# Shaping a minibinder for redox-active disulfide protein 2

An isoleucine on a helix of redox-active disulfide protein 2 stood out at this site, with three side chains of an 81-residue minibinder gathered around it. All structures and binding effects here were model predictions, and experiments might show otherwise.

Target sequence: MEIKVLGPGCANCEKMAEMAKKAVKELGIEAKIEKVSDIQEIMKYTMSTPGLVVNGRLKHSGKPLPSPEKVKELIKSEM

Starting binder: SLPAKDLKREVKKIKAAGGPDEDQKDGIKREVAKYEREMDPNKPKEVEALRKLRFIVDIVEDNPEMVPRALNVIEDVLDQV

The two are predicted to dock like this:
Amino acid sequence: MEIKVLGPGCANCEKMAEMAKKAVKELGIEAKIEKVSDIQEIMKYTMSTPGLVVNGRLKHSGKPLPSPEKVKELIKSEM
Amino acid sequence: SLPAKDLKREVKKIKAAGGPDEDQKDGIKREVAKYEREMDPNKPKEVEALRKLRFIVDIVEDNPEMVPRALNVIEDVLDQV
């Protein structure tokens, strides 16, 4: 499973990445989590940050951040 | 696109002048607002460029340290118009 967190490295982007790491651990799955801060790469997926991409599919973009429970649900939906 | 050429020229001036990221950010915001007023909303390439420029402005407003990268990305966006 490949997870990308899209954003310029702001506090919200860091929180999203932490929630994704926790969700992966709780689900007991093997996933590569990558932070994407390059503006042109982000624009391939969305023009709203923070973004969550799971297996190449955009699952969330923009504010407010989803809850930790929602992040886990979004990742689980790609299992 | 005359508005895209004008914005590209102004962005190059901002890059060349240098200075603090906050001053360059203010210049970017001013010039993108001008582009929004002058572009033709019936031209798809000018509309798509505006969407990308607005996103880039939002980034630099919250992350002024991204201004040097943003200036380069703005030029790349305008090359497509």

That isoleucine, Ile39, met the binder's Ile59, Met66 and Val73, while binder Arg51, Lys52 and Phe55 covered target Met47. Each step modified the best design so far, called the reference. Substituted residues always belong to the binder.

## Step 1: Lys52Ala/Ile59Met

Introducing Lys52Ala/Ile59Met was predicted to lower binding sharply. On helix 3, Lys52 had rested against target Met43 and Met47, and Ile59 against target Pro8 and Ile39. The variant could not be placed reliably. Alanine removed most of lysine's hydrocarbon stem, and methionine traded a compact branch for a flexible chain, so either could have been responsible.

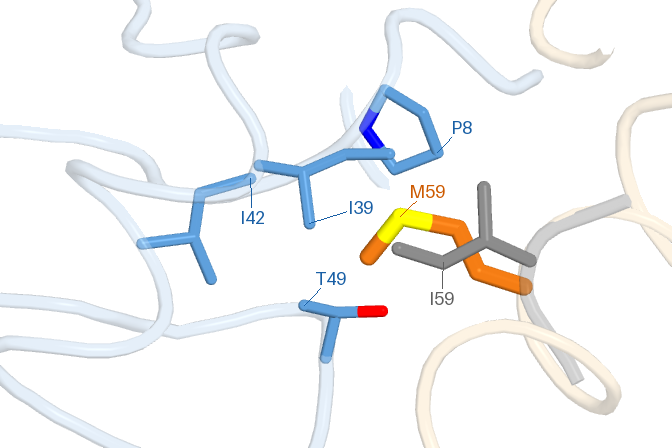
Ile59Met, with the old side chain gray, the new one orange, and target Pro8, Ile39, Ile42 and Thr49 blue. In every panel, a dashed line is a polar contact in that particular model; only those that persist from model to model count as bonds in the text.

## Step 2: Asp26Glu/Pro64Val

With Asp26Glu/Pro64Val, predicted binding stayed about level with the reference. Neither position, on helices 2 and 4 respectively, steadily touched the target before or after. The pair was not kept.

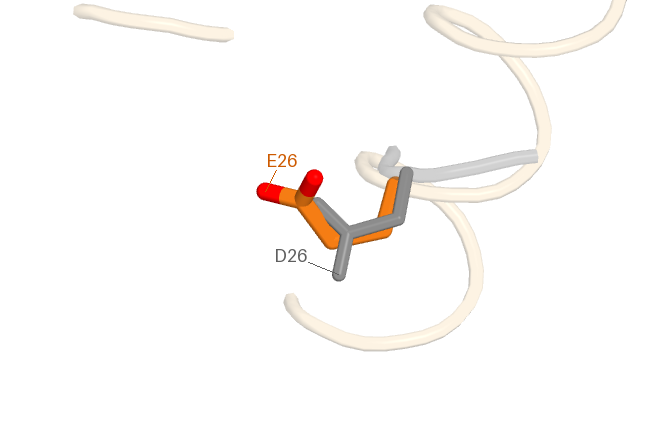
Asp26Glu, with no target residue close enough to draw.

## Step 3: Phe55Leu/Asp76Phe

Phe55Leu/Asp76Phe was modelled as strongly affinity-reducing. Phe55 had spanned target Ile42, Met43, Met47 and Thr49, while Asp76 had hydrogen-bonded to target Gln40. No dependable complex emerged, but leucine offers less surface than a ring, and a phenylalanine side chain cannot make that hydrogen bond.

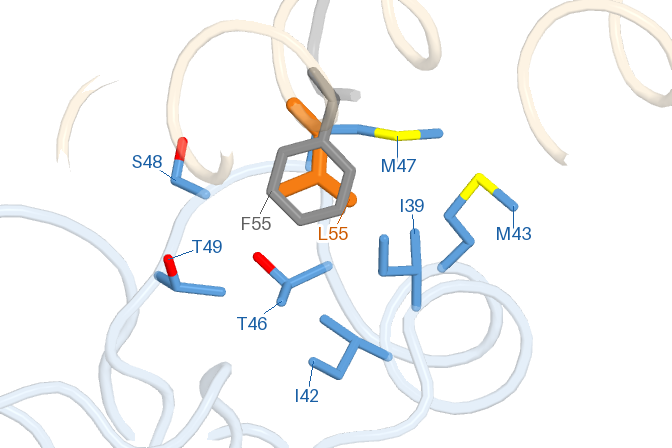
Phe55Leu among target Ile42, Met43, Met47 and Thr49.

## Step 4: Asn63Phe/Val73Tyr

Introducing Asn63Phe/Val73Tyr greatly lowered computed binding. Asn63, in a loop, had leaned on target Pro8, and Val73, on helix 4, on target Ile39 and Gln40. The aromatic replacements may have been too bulky, although their placement was too uncertain to tell.

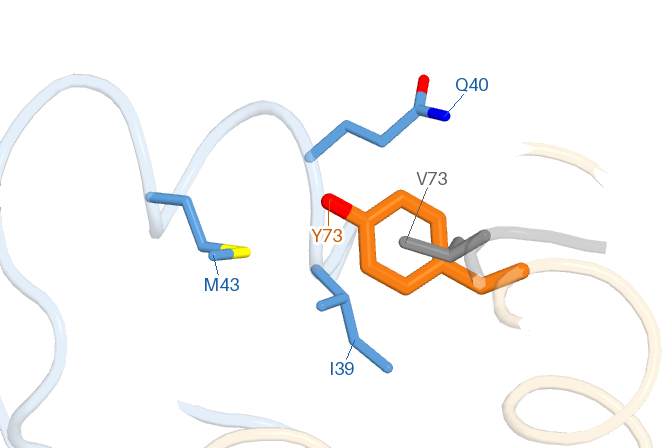
Val73Tyr beside target Ile39, Gln40 and Met43.

## Step 5: Ile59Trp/Ala70Lys

With Ile59Trp/Ala70Lys, predicted binding fell far below the reference. Ile59 had fitted against target Pro8 and Ile39, and Ala70 had grazed the latter. No trustworthy arrangement was found, perhaps because a large indole or a new charge disrupted this nonpolar patch.

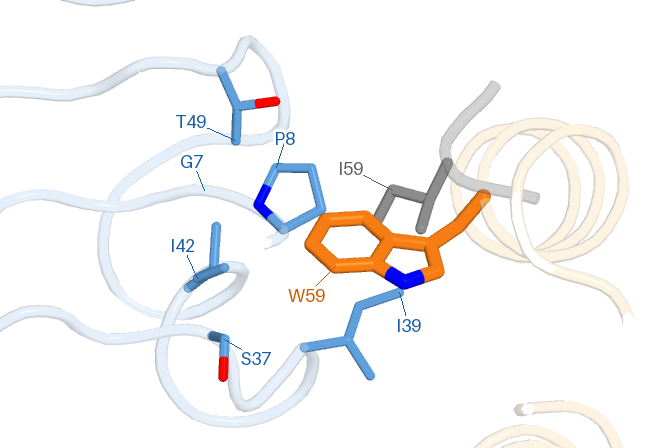
Ile59Trp near target Pro8, Ile39 and Ile42.

## Step 6: Arg69Gln/Asp76Ser

Arg69Gln/Asp76Ser, both on helix 4, was predicted to enhance affinity. Arg69 had made no steady contact, whereas Gln69 settled against target Asp38 and Ile39 and hydrogen-bonded to the Ile39 backbone. Ser76 gave up aspartate's hydrogen bond to target Gln40 and only brushed it.

Glutamine's neutral amide suits an exposed backbone group, so the new bond plausibly outweighed the lost one, though neither substitution was tested alone. Both entered the reference.

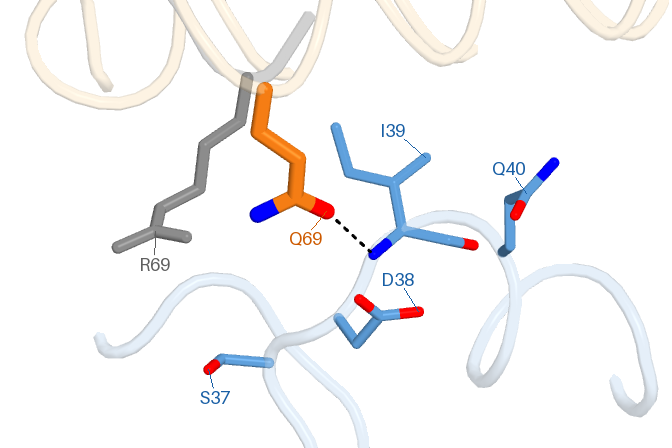
Arg69Gln beside target Ser37, Asp38, Ile39 and Gln40.

## Step 7: Leu2Ser/Glu75Lys

Introducing Leu2Ser/Glu75Lys lowered predicted binding. Neither position, on helices 1 and 4, engaged the target steadily in either version, so the contacts did not explain the loss.

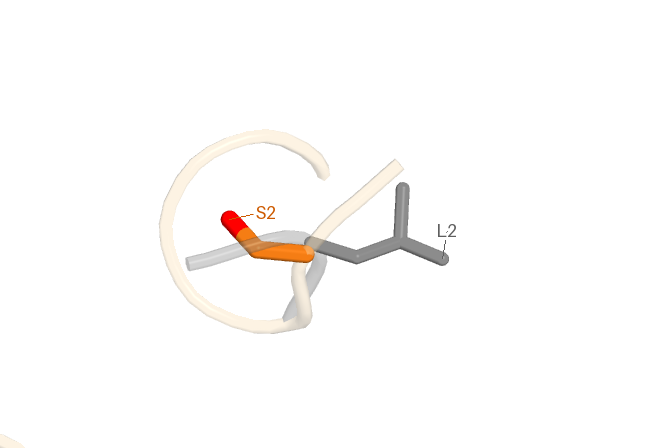
Leu2Ser, with no target residue within drawing range.

## Step 8: Lys52Leu/Val73Tyr

With Lys52Leu/Val73Tyr, modelled binding deteriorated severely relative to the reference. Lys52 had lain across target Met43 and Met47, and Val73 against target Ile39 and Gln40, but the variant's contacts could not be assigned with confidence. Tyr73 had now featured in two large losses, suggesting crowding, although each involved another interface substitution.

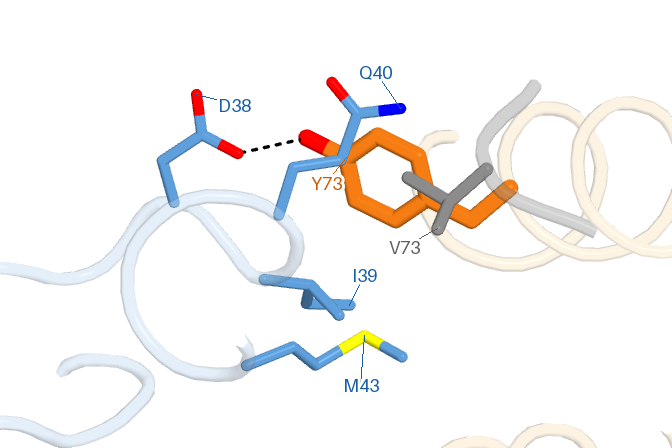
Val73Tyr near target Asp38, Ile39, Gln40 and Met43.

## Step 9: Asp23Thr/Tyr35Phe

Asp23Thr/Tyr35Phe was computed to be roughly affinity-neutral. It removed a charge and a phenolic hydroxyl from helix 2, where neither old nor new residues held any steady target contact. The reference stayed as it was.

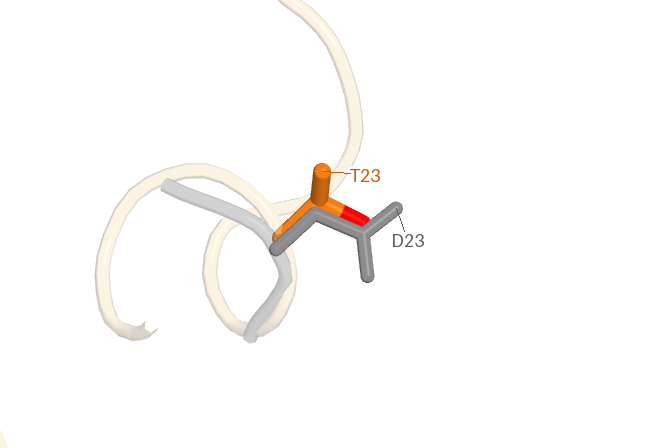
Asp23Thr, with no target residue near enough to show.

## Step 10: Asp6Ala/Asp62Glu

Introducing Asp6Ala/Asp62Glu left predicted binding essentially intact. Asp62, salt-bridged to target Lys63 in the starting design, only skimmed it in the current reference. The longer glutamate restored the bridge, while position 6 stayed out of the interface. The pair brought no clear gain despite that bridge and was not retained.

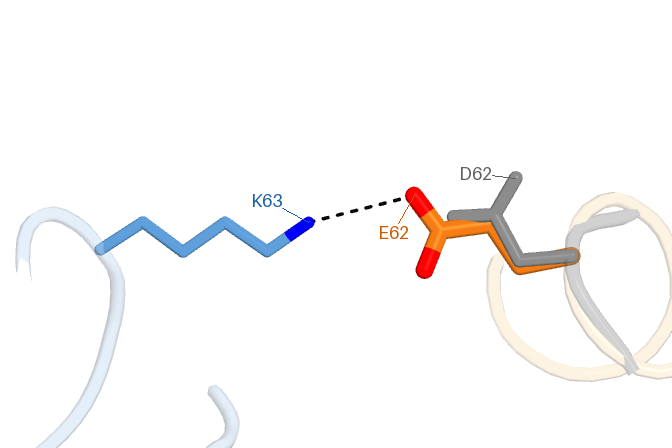
Asp62Glu beside target Lys63.

## Step 11: Ile59Tyr/Ala70Val

With Ile59Tyr/Ala70Val, computed binding dropped far below the reference. Tyr59 kept isoleucine's partners, added target Gly7 and Ile42, and hydrogen-bonded to the backbone of target Ser37. Binder Val70, Phe55 and Ile56 also closed on target Ile39.

However, binder Met66 and Gln69 lost their hold on Ile39, including the backbone hydrogen bond. The added bulk apparently displaced interactions more valuable than those it created.

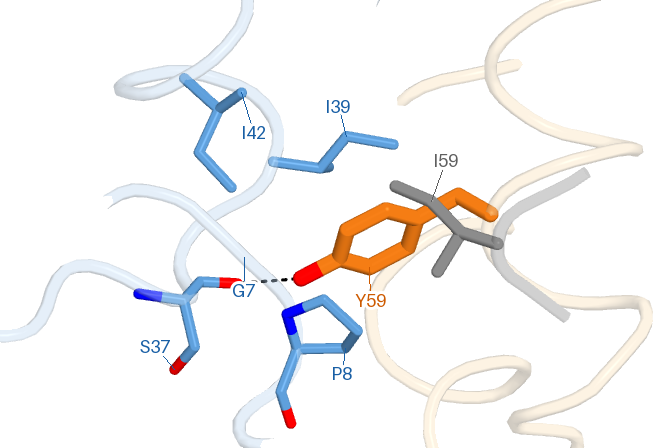
Ile59Tyr among target Gly7, Pro8, Ser37, Ile39 and Ile42.

## Step 12: Ile59Phe/Val73Met

Ile59Phe/Val73Met was predicted to be strongly affinity-reducing. Both original residues had pressed compact, branched side chains against target Ile39, and the variant gave no reliable binding geometry. Every replacement of Ile59 had accompanied a large loss, suggesting that shape mattered there as well as hydrophobicity.

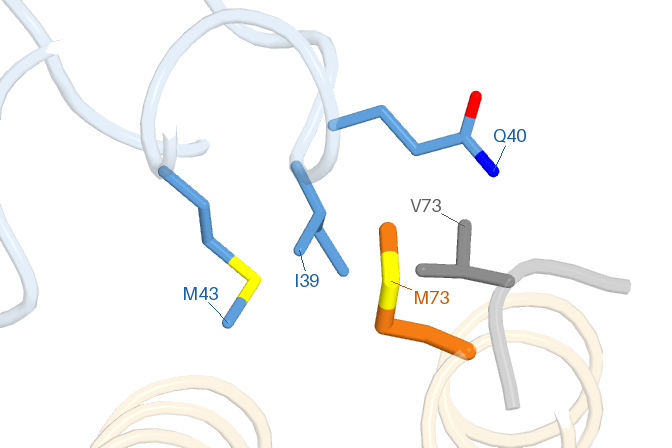
Val73Met beside target Ile39, Gln40 and Met43.

## Step 13: Asp62Glu/Pro64Val

Introducing Asp62Glu/Pro64Val raised predicted binding. Where aspartate had hardly reached target Lys63, Glu62 formed a salt bridge and also lay against target Pro8 and Cys10. Binder Asn63 gained a hydrogen bond to the Pro8 backbone, and binder Met66 reached target Ser37.

Position 64 still made no steady contact, but replacing its rigid proline may have let the neighbouring loop adjust. Each substitution had earlier appeared in a neutral pair, so they may have cooperated. Both were carried forward.

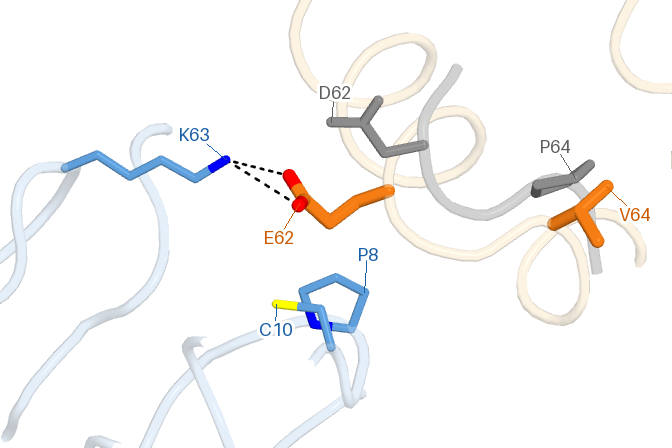
Asp62Glu/Pro64Val with target Pro8, Cys10 and Lys63.

## Step 14: Phe55Leu/Ala70Val

With Phe55Leu/Ala70Val, modelled binding deteriorated sharply against the new reference. Leu55 held target Met43 and Met47 but lost Ile42 and Thr49, and Val70, like alanine, merely grazed target Ile39. Binder Ile56 picked up Met43, yet the Glu62 packing and Asn63 hydrogen bond at target Pro8 vanished, as did the Met66 contact with target Ser37. As in step 3, leucine may have been too small to replace the ring.

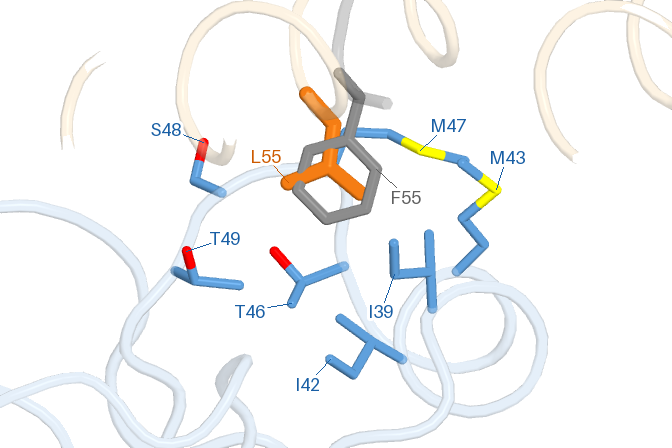
Phe55Leu near target Ile42, Met43, Met47 and Thr49.

## Step 15: Glu48Arg/Ala70Gly

Glu48Arg/Ala70Gly came out about affinity-neutral in the prediction. Arg48 lost glutamate's faint contact with target Met47, Gly70 stayed at the fringe of target Ile39, and binder Phe55 gained contact with that isoleucine. Both original side chains probably contributed little, and the reference was unchanged.

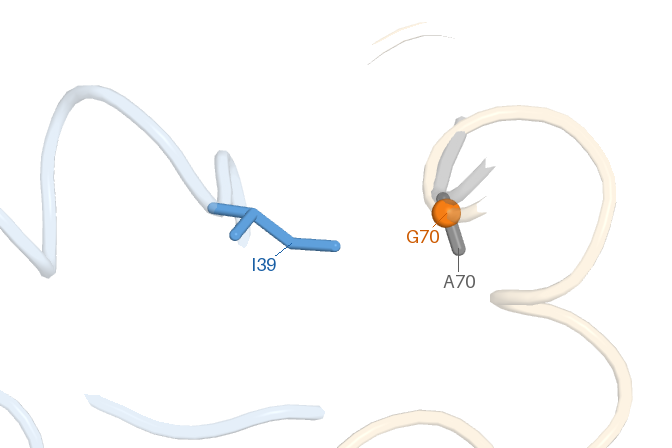
Ala70Gly beside target Ile39.

## Step 16: Ile56Ala/Glu62Asp

Introducing Ile56Ala/Glu62Asp was predicted to lower binding greatly. Ala56 lost a light touch on target Ile39, and Asp62 lost target Pro8, Cys10 and the Lys63 salt bridge. Binder Met66 also left target Ser37. New contacts from binder Phe55 to target Ile39 and binder Val73 to target Met43 did not compensate. Glutamate's reach probably mattered, though trimming Ile56 may also have loosened the binder's own packing.

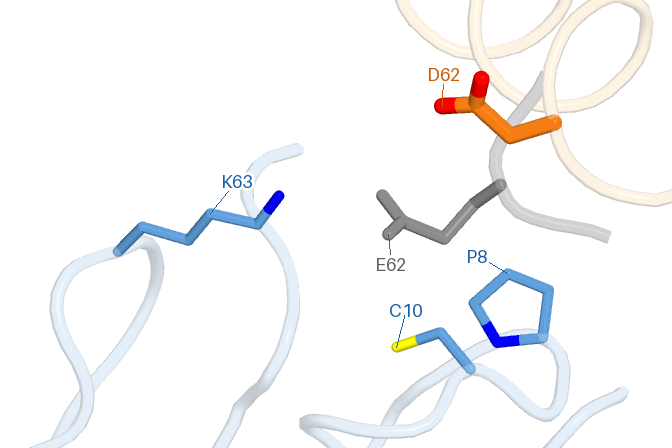
Glu62Asp with target Pro8, Cys10 and Lys63.

## The final design and what the target wanted

The best design came from step 13 and carried Asp62Glu/Pro64Val/Arg69Gln/Asp76Ser. It was predicted to bind far better than the start, with a confidently modelled interface.

Final binder: SLPAKDLKREVKKIKAAGGPDEDQKDGIKREVAKYEREMDPNKPKEVEALRKLRFIVDIVEENVEMVPQALNVIESVLDQV

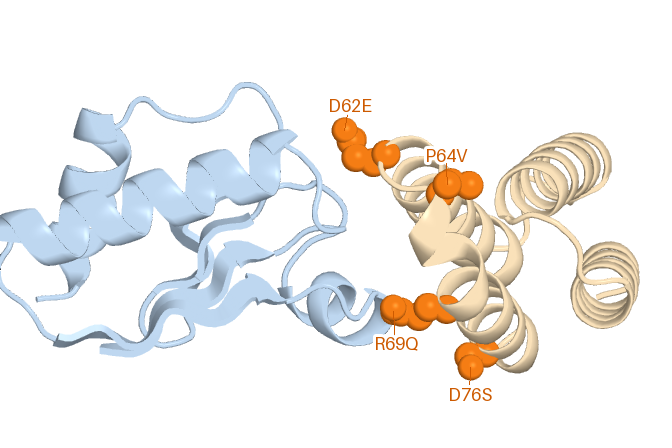
The final complex, with the target pale blue, the binder pale orange and side chains differing from the start as orange spheres.

The predictions favored a closely fitted nonpolar centre: an aromatic Phe55 over target Ile42, Met43, Met47 and Thr49, with branched Ile59 and Val73 joining Met66 around target Ile39. The long side chains of binder Arg51 and Lys52 covered target Met47. At the rim, they favored amides at binder positions 69 and 63, bonding to the backbone of target Ile39 and Pro8 respectively, and a glutamate at 62 reaching target Lys63, accompanied by valine at 64.

Because substitutions came in pairs, individual blame remained an inference. Still, the predictions argued against larger or more flexible residues at binder positions 59 and 73, leucine at 55, alanine or leucine at 52, and shortening Glu62 once its contacts had formed.